# Editing a nanobody against UniProt Q9C0Y8

Target, UniProt Q9C0Y8: MSASHPGILHEYTERLVAFELVGKSNVTLTSNVTRSLLLFVGGLGDGLLTVPYVQELVNPLDEIGWSIVQVQTQSSYIGWGTGSLKRDDEDLHKAVDYFLHIGGADFSTRKIVLMGHSTGSQNVLYYLTQSILPNYLIAGIAQAPVSDREAAYQFNGKEKTKELVDWVKAEYLDKGLGNDVLPRSKVENFFGEVPTSANRCIDLTDVRGNDDFFSSDLSADDFAKTFGNLKEISGSTAHSQLILLMSERDEFVSPSTDKAQLLNRFRESIRPTTSNSSLSGIIPGATHNVGPKSSPEALKWLINQLITALRSFIDQ

Starting nanobody, numbered sequentially along the chain: EVQLVESGGGLVQPGGSLRLSCAASGFTFSDYYMAWYRQAPGKGRELVARISSGGRTYYADSVKGRFTISRDNAKNTLYLQMNSLRPEDTAVYYCARGSTLFSKGSEYDYWGQGTLVTVSS

Predicted structure:
């Protein structure tokens, strides 16, 4: 379906853009009024306008003084196959720095929330745990924090996934060829036509690979290294909030996975404990991206949770 | 070139049986998640059954206990054994190849042209 979407395309660094959708107020991040932003990063294969619920957030957020901004990283679309969480994090830091410096000089009043969908959830958790956080980055929201490894097990088989991992290690990593793109014929059943490096394959599909944050077979010690390691906000004693929103009918999660139990294990691992948001939950009736096959109430529930969270950050 | 060709449809009386086949070519069949969908007149496509590359199966509630999905990786063929057929099983049945883990927009990336099953007295 083709359509026009009013907004501002921001070039936040050379060759990378972020799209700020404009709501009914016509107020933007470049206006002469205080305005906060929800910075949104999609999952593998996503880019601008690919996650269906983003457009539905525009006016609800606008009503409370927030812009939704969709970020393009080097990993957007087919770029993820030769990327990494580290590269994504570098792009996201450039985007955050850009938005702190446009539209006004008073950084004490603009709030930033980083939201990720699917593997964008790994981007959020990585961002919150790798380095001291920028001023005014007050929360991360992870929608559909799904294990890529367990999804590969579900769709391709555990043994075939382990065989791929072993082969990539032997033929590439052990030979110092981690940045090489894998032969398409060897990996198309996992990654399709997306050029995928040996390192990226391992990040996504190996036990404790660099993206492997959400697998149900990880231990409490594993979660302590990620969920238990949220960093301080620069120049503050406060810590960012972490909100986790699972989709009840997520097609990329095994039917045998107890989502409520897994969510509880994630939340119990969050440190500092003050970052463990009570707004975390399971979106009723939602598919992976809260798309049209979701129950009618799923989107409304998501909007209500986000509005509740964002309002609370204004008051803080 | 990926091809999925269904066969085995036809007219059958209520309570009867049919076996559908889907011949696959142009890809490594044993590596893919496969499914049967159906589309009744005036309705959207609905999942009937699916089978992983490792043989793990799932069935829609409406067919559970009556239909069996299977695959023969040596012959690159997907099967649907349909027993105890009912008039409401009347539909065009489609074979579908599972999308890769990272494809967007659809769980299934290639579809056959379909085979008609009519269950009628």
């Amino acid at each position: 379906m083709s359509a026009s979407h009013p907004g501002i395309l921001h070039e936040y660094t050379e060759r990378l853009v972020a799209f700020e959708l404009v709501g009914k107020s016509n107020v933007t991040l470049t206006s002469n009024v205080t305005r906060s932003l929800l910075l949104f990063v999609g999952g593998l294969g996503d880019g601008l306008l690919t996650v269906p619920y983003v457009q539905e957030l525009v006016n609800p957020l606008d009503e409370i003084g927030w812009s939704i901004v969709q970020v393009q990283t080097q990993s957007s679309y087919i770029g993820w196959g030769t990327g990494s969480l580290k590269r994504d994090d570098e792009d996201l830091h450039k985007a955050v720095d850009y938005f702190l410096h446009i539209g006004g000089a008073d950084f004490s009043t603009r709030k930033i929330v980083l939201m990720g969908h699917s593997t964008g959830s790994q981007n959020v958790l990585y961002y919150l745990t790798q380095s001291i956080l920028p001023n005014y980055l007050i929360a991360g929201i992870a929608q559909a924090p799904v294990s890529d490894r367990e999804a590969a097990y579900q769709f391709n088989g555990k043994e075939k996934t382990k065989e791929l991992v072993d082969w990539v290690k032997a033929e590439y990593l052990d030979k110092g060829l981690g940045n090489d793109v894998l032969p398409r014929s060897k990996v198309e059943n996992f990654f399709g036509e997306v050029p995928t490096s040996a390192n990226r394959c391992i990040d996504l599909t190996d036990v404790r690979g660099n993206d492997d944050f959400f697998s149900s077979d990880l231990s409490a010690d594993d979660f302590a290294k990620t969920f238990g390691n949220l960093k301080e906000i620069s120049g503050s004693t406060a810590h960012s909030q972490l909100i986790l929103l699972m989709s009840e009918r997520d097609e990329f999660v095994s039917p045998s996975t107890d989502k409520a139990q897994l969510l509880n294990r994630f939340r119990e691992s969050i440190r500092p404990t003050t970052s463990n948001s009570s707004l975390s939950g399971i979106i009723p009736g939602a598919t992976h991206n809260v798309g049209p096959k979701s129950s009618p109430e799923a989107l409304k529930w998501l909007i209500n949770q986000l509005i509740t969270a964002l309002r609370s950050f204004i008051d803080q | 070139e990926v091809q999925l060709v269904e066969s085995g449809g036809g007219l059958v009386q209520p309570g009867g049986s049919l076996r559908l086949s889907c011949a696959a070519s142009g890809f490594t069949f044993s590596d893919y998640y496969m499914a049967w969908y159906r589309q009744a007149p005036g309705k959207g496509r609905e999942l009937v059954a699916r089978i992983s590359s490792g043989g793990r199966t799932y069935y829609a509630d409406s067919v559970k206990g009556r239909f069996t999905i299977s695959r023969d990786n040596a012959k690159n063929t997907l099967y649907l054994q349909m027993n105890s057929l009912r008039p409401e099983d009347t539909a065009v049945y489609y074979c579908a190849r599972g999308s890769t883990l990272f494809s967007k927009g659809s769980e299934y990336d290639y579809w056959g042209q379909g085979t008609l099953v009519t269950v009628s007295s």

All structures and outcomes here are computed predictions, not measurements, and real binding may differ.

## Trial 1: Y33→F, R56→N, L101→R

Following these edits, one in each binding loop (CDR), how does the binder compare with the starting design? Its predicted binding is equally poor. Removing a hydroxyl in CDR1 and shifting a positive charge from CDR2 to CDR3 leaves it, like the start, without a reliable placement on the target. The starting design remains the current lead.

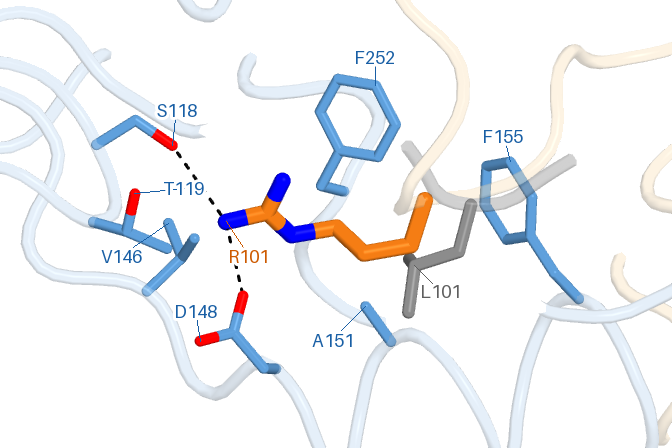
L101→R, with the old side chain gray, the new one orange, and target residues including D148, F155 and F252 blue. The close-ups each come from a single predicted structure, whose polar contacts are dashed; some don't hold up in repeat predictions, and the text doesn't count them.

## Trial 2: S99→E, L101→Y, K104→T

Do these CDR3 edits raise, lower or preserve binding? They leave predicted binding as poor as before. The loop becomes more negative and gains an aromatic ring, but the binder still finds no definite site. The edits are dropped.

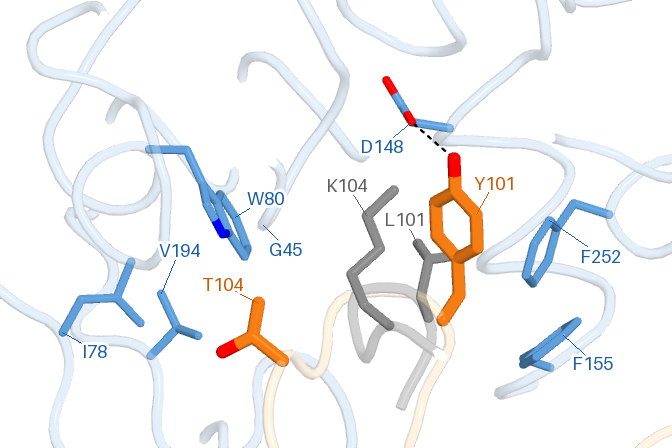
L101→Y and K104→T, with target W80, D148, F155 and F252.

## Trial 3: S99→T, T100→F, L101→S

If these edits go into CDR3, is the complex more or less stable? Far more stable, by prediction. The binder now settles into place: its F100 lies against target A151, A152, F155 and F252, and its S101 against target F191, while T99 makes no lasting contact.

Replacing a small polar threonine with phenylalanine plausibly supplies an anchor for this hydrophobic patch, though the edits' effects cannot be separated. This design becomes the current lead.

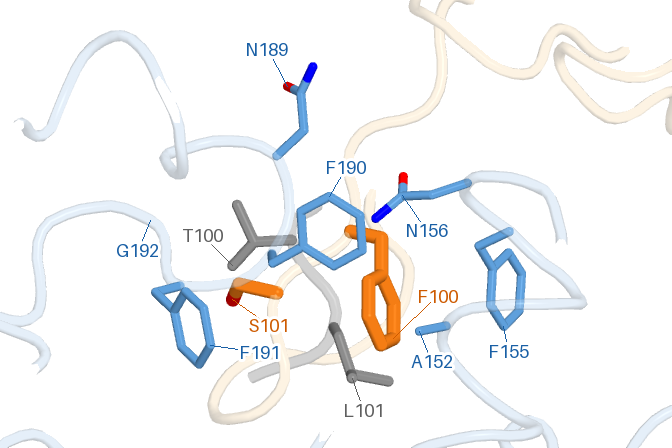
T100→F and L101→S, with target A152, F155, F190 and F191.

## Trial 4: G98→P, S103→Y

Could these CDR3 edits cost the binder some of its grip? Yes, the predicted grip loosens greatly. In the current lead, G98 has no steady partner and S103 rests against target L44 and W80; after the edits, the whole placement is uncertain. Proline may forbid a loop shape that glycine allows, or tyrosine's rigid ring may not fit. Neither is kept.

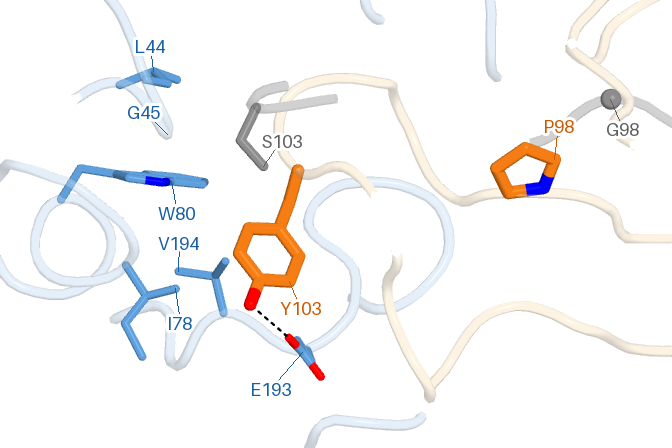
S103→Y and G98→P, with target L44, G45, I78 and W80.

## Trial 5: Y33→T, F100→W

After these edits, how does the binder compare with the current lead? It is predicted to bind worse. Binder Y33 in CDR1 and F100 in CDR3 both meet target F155 in the lead, whereas the variant cannot be placed reliably. Threonine may lack the surface to cover that ring, or tryptophan may be too large for phenylalanine's niche. The lead stands.

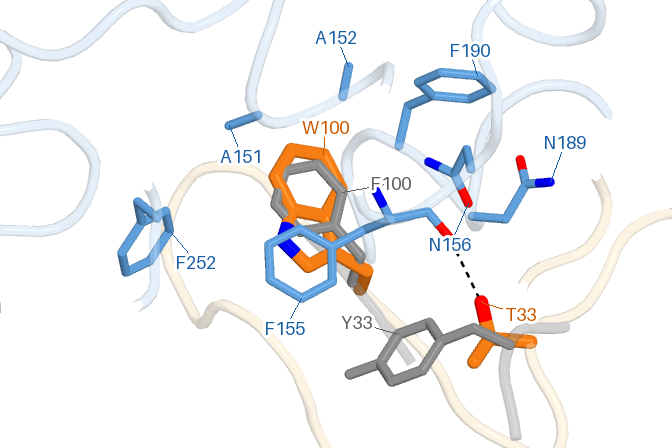
F100→W and Y33→T, with target A151, A152, F155 and F252.

## Trial 6: R56→D, T99→V, F102→M, S103→A, K104→R

Does this set raise, lower or preserve binding? It raises predicted binding. In CDR2, R56 has no steady contact, while D56 grazes target Y153, G157 and K158; an acid may suit that lysine better.

In CDR3, M102 keeps phenylalanine's contacts with target D148, F191 and L204 and its backbone hydrogen bond to F190, but gives up L44, A152 and T205. Binder A103 stays against target L44 and W80, and positions 99 and 104 remain largely uninvolved.

Elsewhere, binder D31 loses its salt bridge to target K160, which bonds to the backbone of binder S30 instead, and binder S52 and S53 engage target F155. No single edit can take the credit, and all five carry forward.

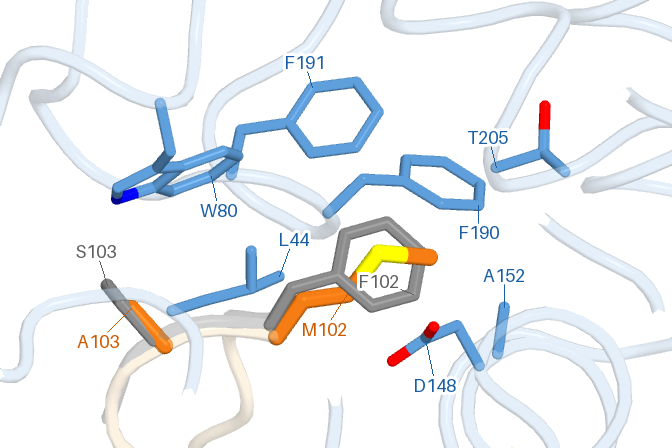
F102→M and S103→A, with target L44, W80, D148, F190 and F191.

## Trial 7: R50→F, S101→I

With these edits, would the complex be more or less stable? It is expected to be less stable. In CDR2, R50 hydrogen-bonds to target Q154 and leans on F155; phenylalanine keeps only the F155 contact. Binder I101 extends serine's contact with target F191 to G192.

Binder D31 regains its salt bridge, but S30 and S53 lose their backbone bonds to the target. The lost hydrogen bonds may outweigh the gains, though either edit could be responsible. Both are dropped.

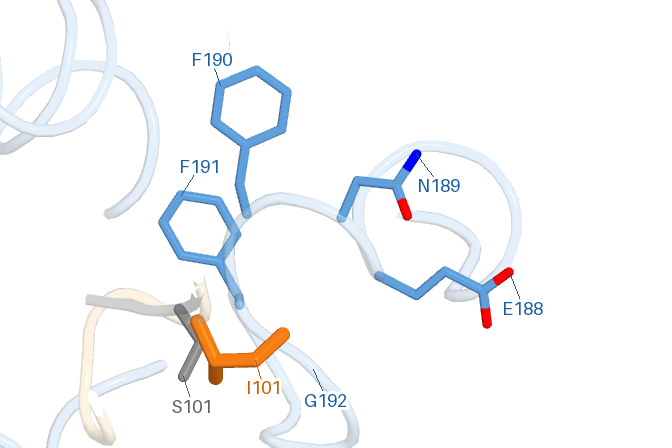
S101→I, with target N189, F190, F191 and G192.

## Trial 8: D56→E, M102→I

Could these edits weaken the binder's hold? No, the modelled grip tightens slightly. Where aspartate only brushes the surface, the longer E56 rests on target G157 and hydrogen-bonds to the K158 backbone. Binder I102 loses target L204 but retains D148, F191 and the F190 backbone bond. Glutamate's reach may explain the small gain, although it is not tested alone. Both edits enter the current lead.

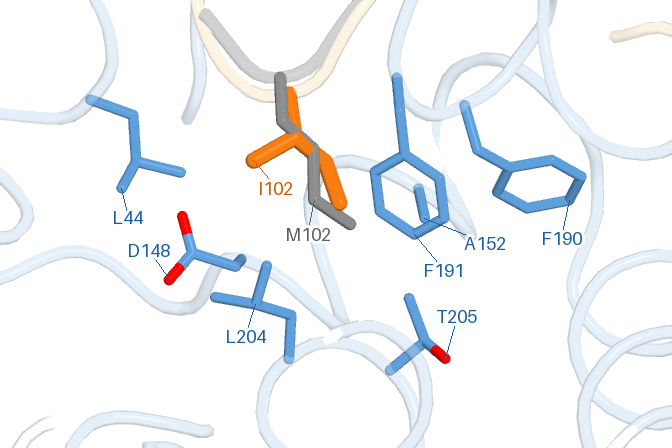
M102→I, with target D148, F190, F191 and L204.

## Trial 9: A103→S

Following this edit, how does the binder compare with the current lead? It is predicted to bind comparably. Alanine and serine both sit against target L44 and W80, and the hydroxyl gains no hydrogen bond to the target. Either small residue seems acceptable, and A103 stays.

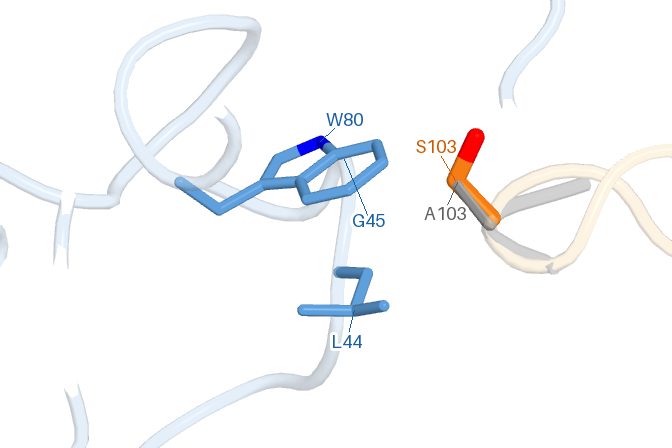
A103→S, with target L44, G45 and W80.

## Trial 10: R50→Y

Does this edit raise, lower or preserve binding? It lowers predicted binding. Like arginine, tyrosine hydrogen-bonds to target Q154 and contacts F155, so its own contacts do not explain the drop.

Binder S52 gains a bond to the target Q154 backbone, but binder S30, D31 and E56 lose hydrogen bonds to target K160, N189 and K158, respectively. The stiffer side chain may shift how the loops sit. R50 is retained.

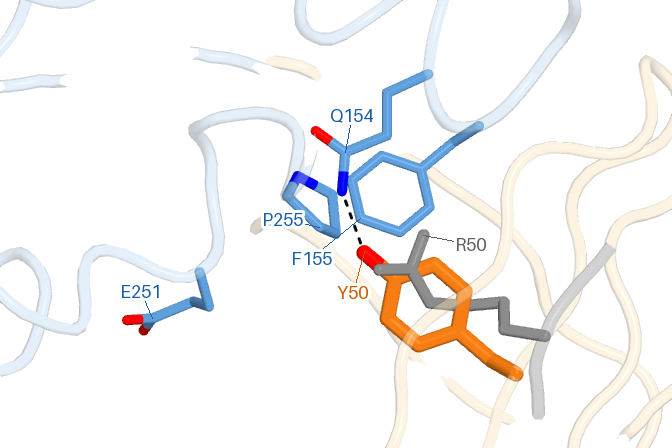
R50→Y, with target Q154, F155, E251 and P255.

## Trial 11: S52→N, I102→L

If both edits go in, is the complex more or less stable? More stable, as computed. In CDR2, N52 keeps serine's contact with target F155 and adds hydrogen bonds to the backbone of Y153 and Q154, a job suited to its longer amide side chain. Binder L102, branching farther out than isoleucine, keeps the existing contacts and recovers target L204.

Binder S30 and E56 lose their hydrogen bonds to the target, so these appear dispensable. Either edit may contribute, and both join the current lead.

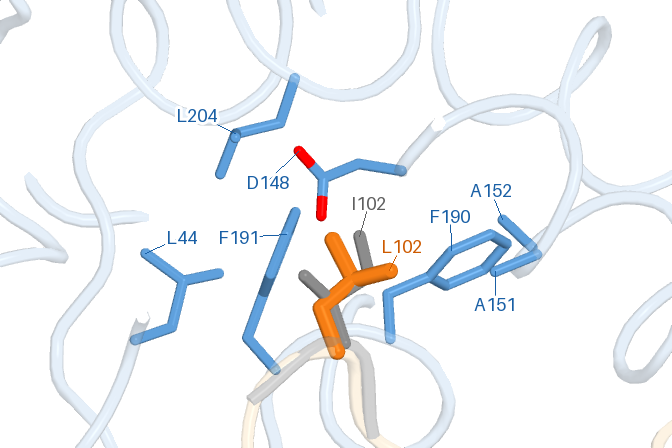
I102→L, with target D148, F190, F191 and L204.

## Trial 12: R50→Y, A103→Q

Could this pair cost the binder some grip? No, the predicted grip stays about the same. Binder Y50 retains arginine's partners, target Q154 and F155. Where alanine simply touches target L44 and W80, Q103 contacts L44 and hydrogen-bonds to W80 and the G45 backbone. Binder S30 and E56 regain their bonds, and binder Y58 meets target Q154.

Glutamine may offset a cost of tyrosine, but the lead has also changed since R50→Y was tested alone. Neither edit is adopted.

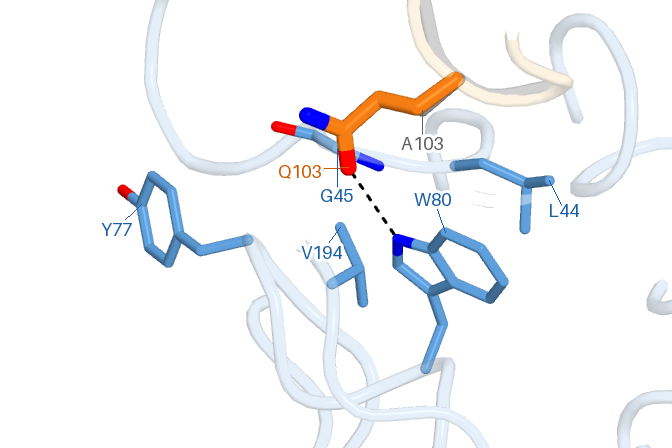
A103→Q, with target L44, G45, Y77 and W80.

## Trial 13: S30→D, N52→S, A103→S

How does a binder with these edits compare with the current lead? It is expected to bind slightly worse. Binder S52 still touches target F155 but lacks asparagine's bonds to the target backbone. In CDR1, a faint contact from S30 to target K160 becomes a backbone hydrogen bond from D30, while neighbouring D31 loses the salt bridge it makes in the lead. Binder S103 keeps alanine's contacts.

Since A103→S alone is about neutral, the other edits are likelier causes. The lead is unchanged.

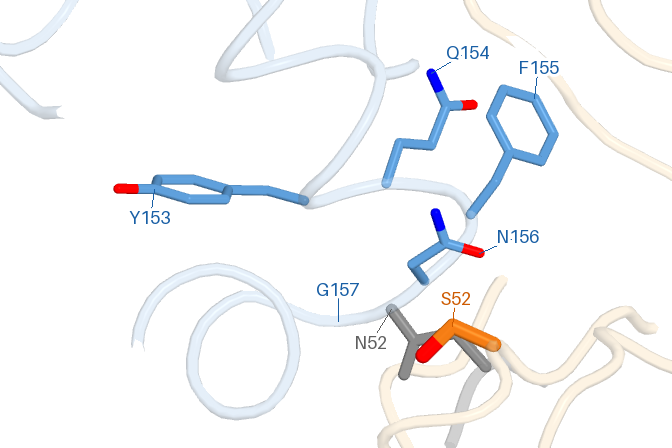
N52→S, with target Y153, Q154 and F155.

## Trial 14: N52→S, A103→Q

Do these edits raise, lower or preserve binding? They lower predicted binding slightly. Binder Q103 adds a hydrogen bond to target W80, and binder S30 and E56 recover theirs, but S52 again misses the backbone of target Y153 and Q154. Two small declines sharing N52→S suggest that asparagine's bonds matter. The edits are dropped.

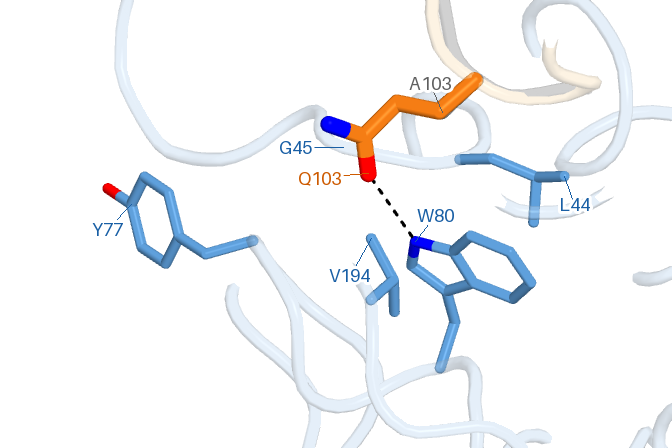
A103→Q, with target L44, G45, W80 and V194.

## The resulting design

The best design comes from trial 11 and is predicted to bind far better than the start. It carries S52→N, R56→E, S99→V, T100→F, L101→S, F102→L, S103→A and K104→R.

Final sequence: EVQLVESGGGLVQPGGSLRLSCAASGFTFSDYYMAWYRQAPGKGRELVARINSGGETYYADSVKGRFTISRDNAKNTLYLQMNSLRPEDTAVYYCARGVFSLARGSEYDYWGQGTLVTVSS

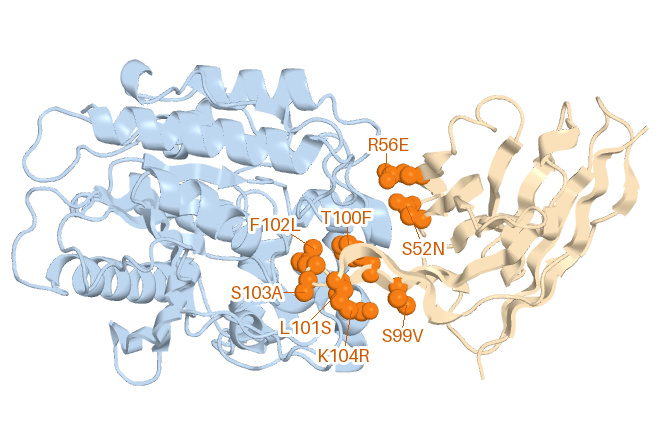
The final complex, with the target pale blue, the binder pale orange and side chains that differ from the start as orange spheres.

## What this target wants from a binder

The predictions favor hydrophobic CDR3 anchors: phenylalanine at 100 against target A151, A152 and F155, and a nonpolar residue such as leucine at 102, against target F191 and L204 with its backbone bonded to F190. Serine serves at binder position 101. Position 103, beside target L44 and W80, accepts alanine, serine and apparently glutamine.

Binder Y33, R50, N52 and S106 also gather around target F155. Here the predictions favor side chains that can hydrogen-bond as well: arginine at 50 to target Q154, and asparagine at 52 to the target backbone. Binder D31 and S53 engage target K160, and an acid at 56 accompanies improved designs.

They disfavor aromatic replacements for R50 and, mildly, serine at 52. G98→P with S103→Y, and Y33→T with F100→W, are pairs to avoid, though the responsible edit in each is unknown.